The target is a CoA-binding domain-containing protein from Bacteroidota, and the sequence here may be just one domain of it.

Target sequence: MKKTLVLGASENPTRVSYDAVRRLRAKGHEVLAVGLREANIFGVDIQKGQPQIEAVDTITLYLNPERQKEYYDYILGLQPKRIIFNPGTENFELLRMAKEKGIETEIACTLVMLSVGHY

The binder is a 120-residue nanobody (VHH), starting from this sequence: QVQLVESGGGMVQPGGSLRLSCAASGFIFINFAMSWVRRAPGKGPEWVSYINHDGDYTIYADSVKGRFTISRDNAKNTLYLQMNSLKPEDTALYYCARDSHGDDGVYDYWGQGTQVTVSS

The site on the target combines loops, including G8 to S10, P13 to R15, Y62 to N64 and P87 to T89, with helical residues such as D19, R22, R23, R67, L111, V112 and S115. The nanobody meets it mainly through CDR2 and CDR3. Numbering runs sequentially along each chain, with no antibody scheme. All structures and binding changes here are computational predictions, not observations. Each design mutates the current lead, which at first is the starting sequence.

Relative to the current lead, D104Y probably binds the same. The CDR3 aspartate rests against target N64, whereas the tyrosine lies against target L36 and R67 and hydrogen-bonds to that arginine. This looks like an exchange of contacts of similar worth, and D104 stays.

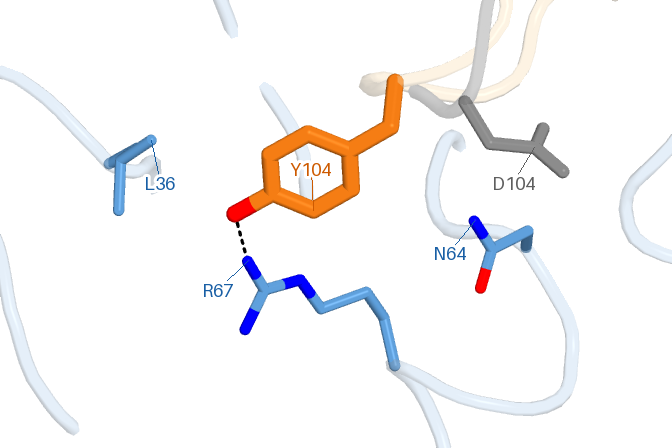
D104Y beside target L36, N64 and R67, with the old side chain in gray, the new one in orange and target residues in blue. The close-ups each come from a single predicted structure, whose polar contacts are dashed; only those that persist from model to model count as bonds in the text.

With H53Q, predicted binding goes down. In CDR2, the histidine sits against target L111 and V112 and hydrogen-bonds to both the L111 backbone and S115. Glutamine cannot be placed reliably, so its contacts are unknown. It can form hydrogen bonds too, but a flexible amide may be a poor substitute for a flat ring that packs and bonds at once. H53 is kept.

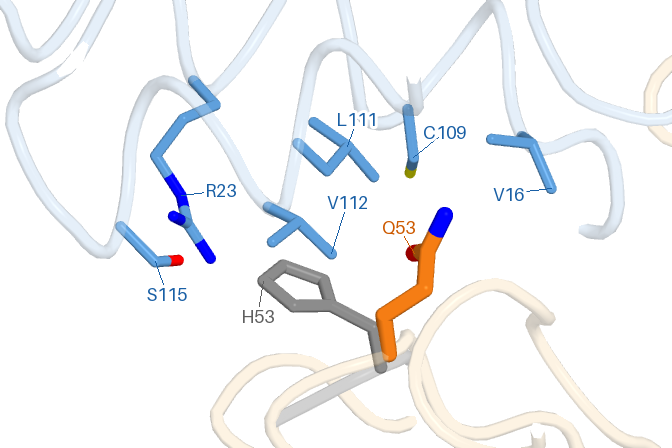
H53Q with nearby target residues, including L111, V112 and S115.

The N31Y variant is predicted to bind no differently. This CDR1 asparagine touches target C109, and tyrosine extends the contact to P87 and V112, while binder Y57 loses its packing against target D19. Covering more surface here brings no evident net benefit, so the lead is unchanged.

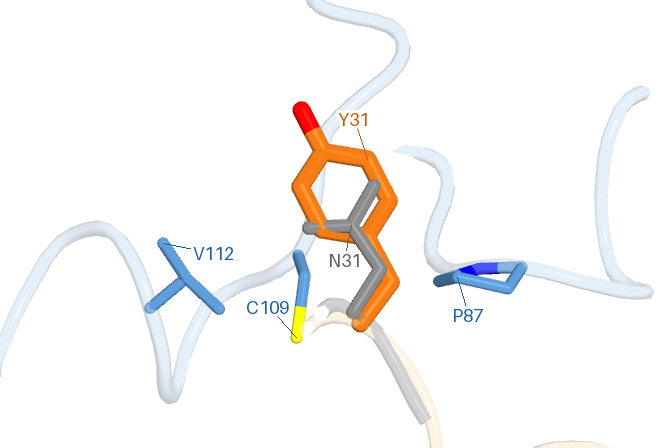
N31Y with target P87, C109 and V112.

For H101D, the computed verdict is a greatly impaired binder. The CDR3 histidine nestles among target V16, Y62 and P87, and the model finds no dependable arrangement for the aspartate. A reasonable inference is that these largely nonpolar neighbours suit a ring much better than a short carboxylate, which is costly to pull out of water. The mutation is dropped.

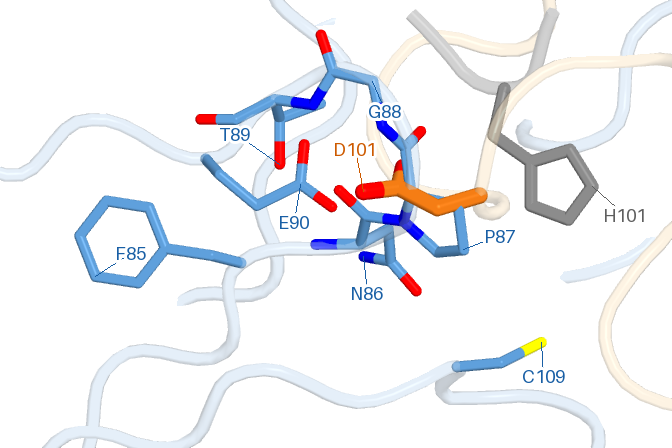
H101D laid onto the earlier design's pose, with target residues including P87, G88, E90 and C109.

H101F likely makes a poorer binder than the current lead. Phenylalanine offers a ring in place of the one that touches target V16, Y62 and P87, but where it would settle is uncertain. The penalty is smaller than with aspartate, suggesting that a ring supplies part of what is needed and that histidine's smaller size or polar nitrogens also matter. H101 remains.

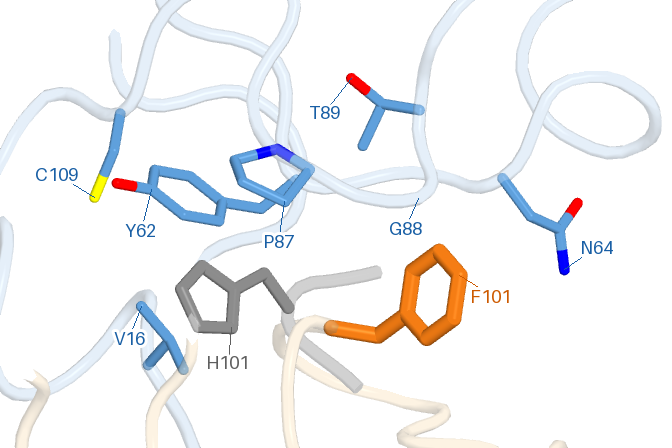
H101F among target residues including V16, Y62 and P87.

After G102W, the nanobody likely binds as before. Tryptophan keeps this CDR3 glycine's backbone hydrogen bond to target R15 and adds packing against L63, N64 and G88. Nearby, binder D99 gains contact with target V16, and binder D104 forms a salt bridge with target R67. However, binder S100 loses its bond to target R15, and binder D103 lets go of target L63 and the N64 backbone. The gains and losses may cancel, and the mutation is not kept.

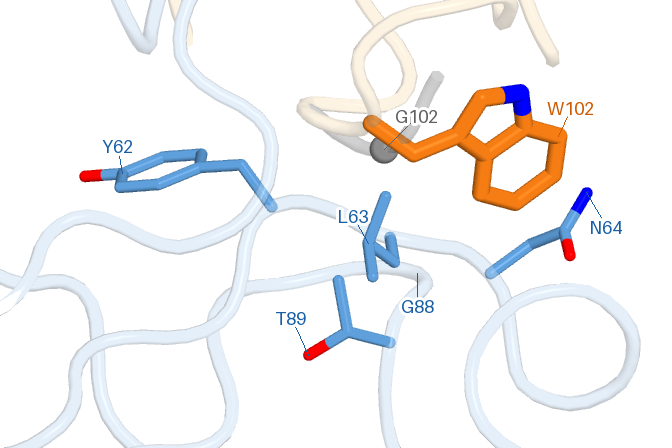
G102W with target residues including L63, N64 and G88.

Compared with the current lead, G102T probably binds far better. Threonine fits against target N64 and G88. The backbone bonds from binder positions 100 and 102 to target R15 disappear, while binder D103 picks one up and touches target G8, giving up L63 and the N64 backbone. Tryptophan also reaches target N64 and G88, so those contacts alone do not explain the gain. Perhaps a small, branched side chain steadies the loop without crowding it. This design becomes the lead.

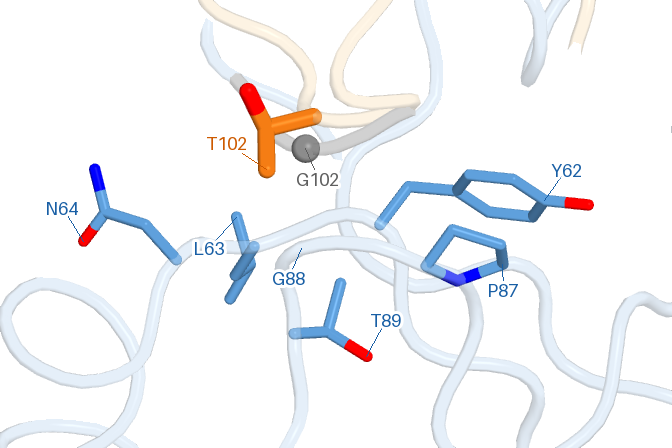
G102T with target residues including Y62, N64 and G88.

Predicted binding goes up with D56E. Either acid at this CDR2 position forms salt bridges with target R22 and R23, and either sits near the like charge of target D19. Elsewhere, binder N31 loses contact with target C109. The contacts offer no clear explanation, though the extra methylene might let the carboxylate meet the arginines at a better angle. D56E is carried forward with G102T.

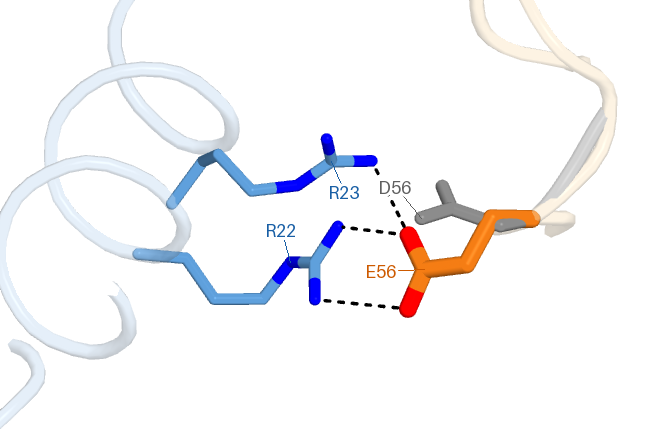
D56E with target R22 and R23.

For the D99H variant, the modelled interface holds about equally well. The CDR3 aspartate's salt bridge with target R15 gives way to histidine packing against T14 and bonding to its backbone. Among other shifts, binder T102 gains a backbone bond to target R15, and binder Y57 loses its bond to the target P13 backbone. The salt bridge appears replaceable, but with no advantage to the swap, D99 stays.

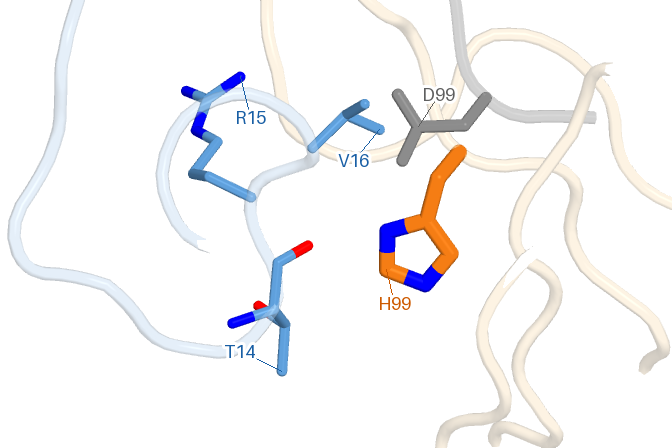
D99H with target T14, R15 and V16.

The predicted verdict on G105K is an equivalent binder. This CDR3 glycine only grazes target R15, while lysine hydrogen-bonds to it through the backbone, with small contact changes elsewhere. The lysine side chain finds no partner of its own, which may be why little changes. The lead keeps G105.

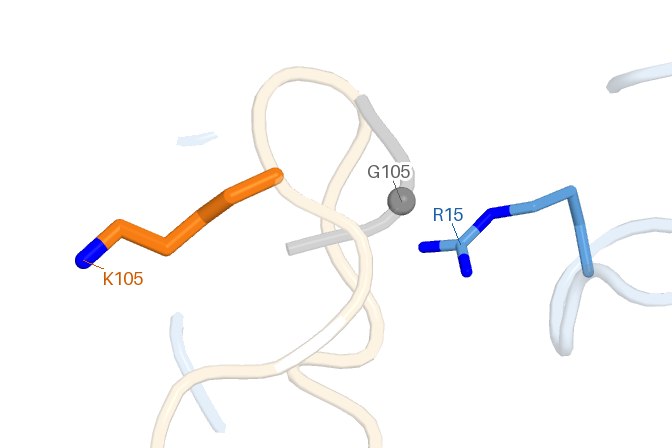
G105K beside target R15.

I30R is likely on par with the current lead. Isoleucine and arginine alike merely brush target V112, so this CDR1 position seems too peripheral for even an added charge to register. The mutation is left behind.

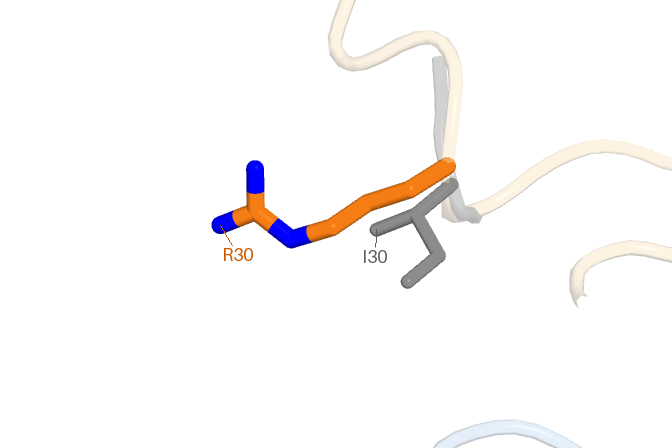
I30R, with no target residue close enough to be drawn.

After D103Y/V106L, both in CDR3, the nanobody is expected to bind tighter. Position 103 keeps its backbone-to-backbone bond with target Y62, and where aspartate packs only against target G8, tyrosine spreads across G8, A9, S10 and L36. The salt bridge to target R67 passes from binder D103 to D104, and binder T102 gains a backbone bond to target R15. At 106, valine has no steady contact and leucine just skims that arginine. The contacts point toward the tyrosine, but neither mutation is tested alone, so the credit belongs to the pair. Both join the lead.

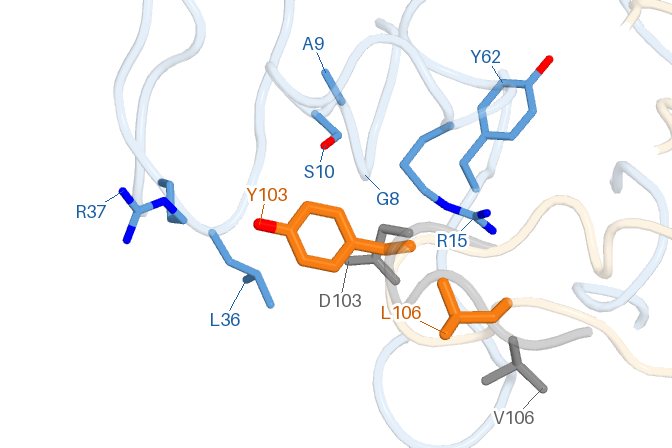
D103Y/V106L with target residues including G8, A9, S10, R15, L36 and Y62.

Relative to this lead, L106W probably binds the same. Tryptophan lies against target R15, which leucine hardly reaches. Aromatic rings often pair well with arginine, but the added contact seems worth little here, and L106 is retained.

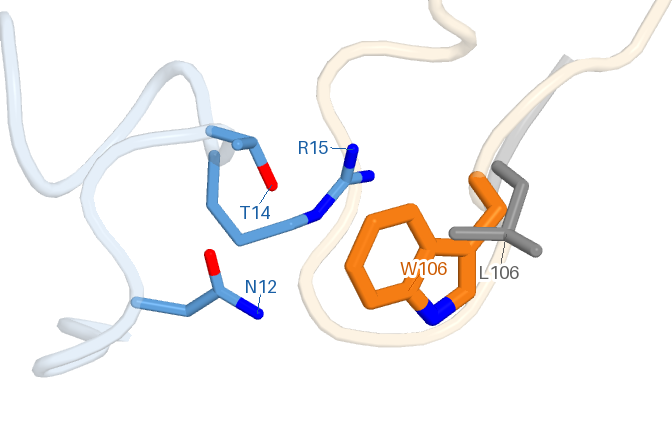
L106W with target N12, T14 and R15.

With N52D/T102V, computed binding drops. In CDR2, N52 hydrogen-bonds to target D19. Aspartate puts a negative charge beside that acid, although it also forms salt bridges with target R22 and R23, and binder Y50 takes up a bond to D19. In CDR3, valine keeps threonine's backbone bond to target R15 and its contact with G88, and adds N64, but it has no hydroxyl. Charge repulsion, the missing hydroxyl or both could be responsible. Neither mutation is kept.

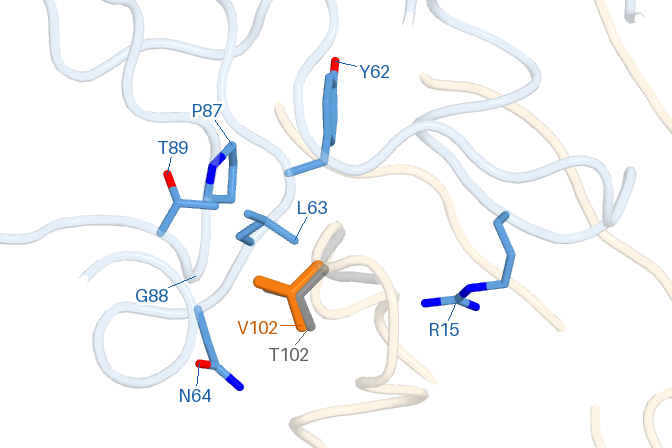
The T102V mutation with target residues including R15, N64 and G88.

G105K, now made on the lead containing Y103 and L106, is predicted to bind no differently. Here glycine already has the backbone hydrogen bond to target R15, and lysine simply preserves it. A main-chain bond needs no particular side chain, which fits the result. Glycine stays.

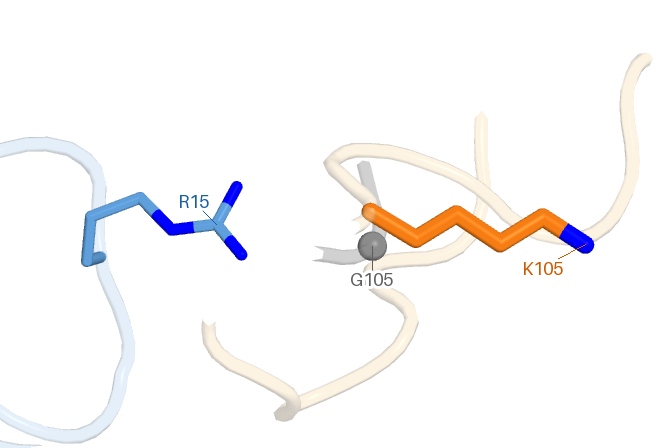
G105K shown with target R15.

For Y103F/G105E, the model's verdict is an impaired binder. Phenylalanine keeps the backbone bond with target Y62 and the packing against G8, S10 and L36, but no longer touches A9. Glutamate keeps glycine's backbone bond to target R15 without forming a salt bridge. Binder D104 even gains hydrogen bonds and packing with target N64, so the contacts do not readily explain the decline. The cost could lie in losing the hydroxyl or in placing another acid beside D104. The pair is dropped.

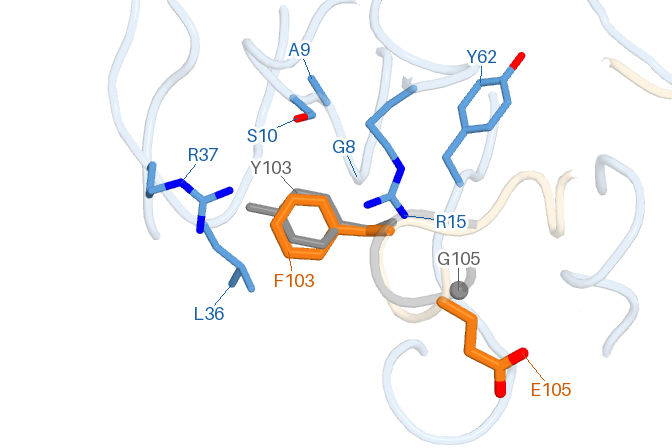
Y103F/G105E with target residues including G8, A9, S10, R15 and L36.

D54E likely gives a poorer binder than the current lead. Both acids at this CDR2 position form a salt bridge with target R23 and a hydrogen bond with S115. The difference shows up next door, where binder H53 gains contact with target C109 but loses its bonds to the L111 backbone and S115. The longer side chain probably keeps its own partners at the cost of displacing the histidine, so the same swap that is favored at 56 is disfavored here. D54 stays.

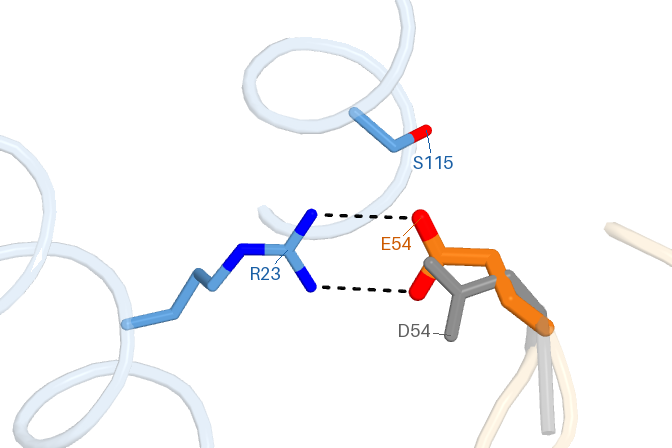
D54E with target R23 and S115.

The best design overall carries D56E/G102T/D103Y/V106L. It is predicted to bind far better than the start, and its interface is modelled with confidence.

Final sequence: QVQLVESGGGMVQPGGSLRLSCAASGFIFINFAMSWVRRAPGKGPEWVSYINHDGEYTIYADSVKGRFTISRDNAKNTLYLQMNSLKPEDTALYYCARDSHTYDGLYDYWGQGTQVTVSS

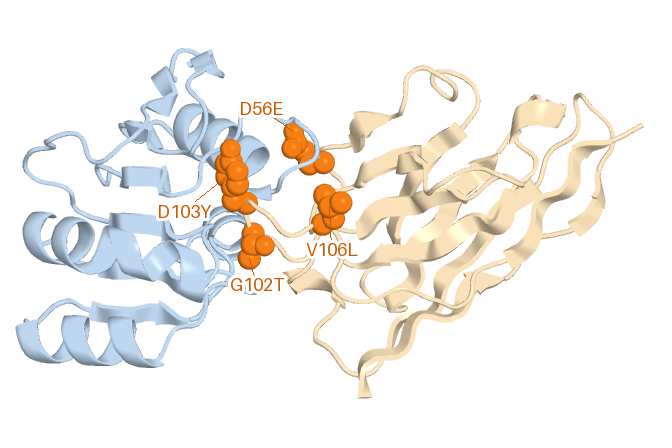
The whole final complex, with the target in pale blue, the binder in pale orange and the side chains that differ from the start as orange spheres.

For this target, the predictions favor a CDR2 with acids of the appropriate length: glutamate at 56 for target R22 and R23, and aspartate at 54 for target R23 and S115. They favor histidine at 53 against target L111, V112 and S115. The best design also keeps a neutral N52 facing target D19, Y57 across target Y18, D19 and R22, and W47, Y50 and I59 around target T14.

In CDR3, they favor histidine at 101 against target V16 and P87, and a compact threonine at 102 by target G88. Tyrosine at 103, introduced together with leucine at 106, covers the target's G8 to S10 loop and L36, while D104 pairs with target R67.

The changes to avoid are glutamine at 53, a longer acid at 54, aspartate or phenylalanine at 101, and the pairs N52D/T102V and Y103F/G105E. The larger side chains tried singly at 30, 31, 99, 104, 105 and 106 are tolerated but bring no predicted gain, so a close fit at the central positions appears to matter more than extra contact around them.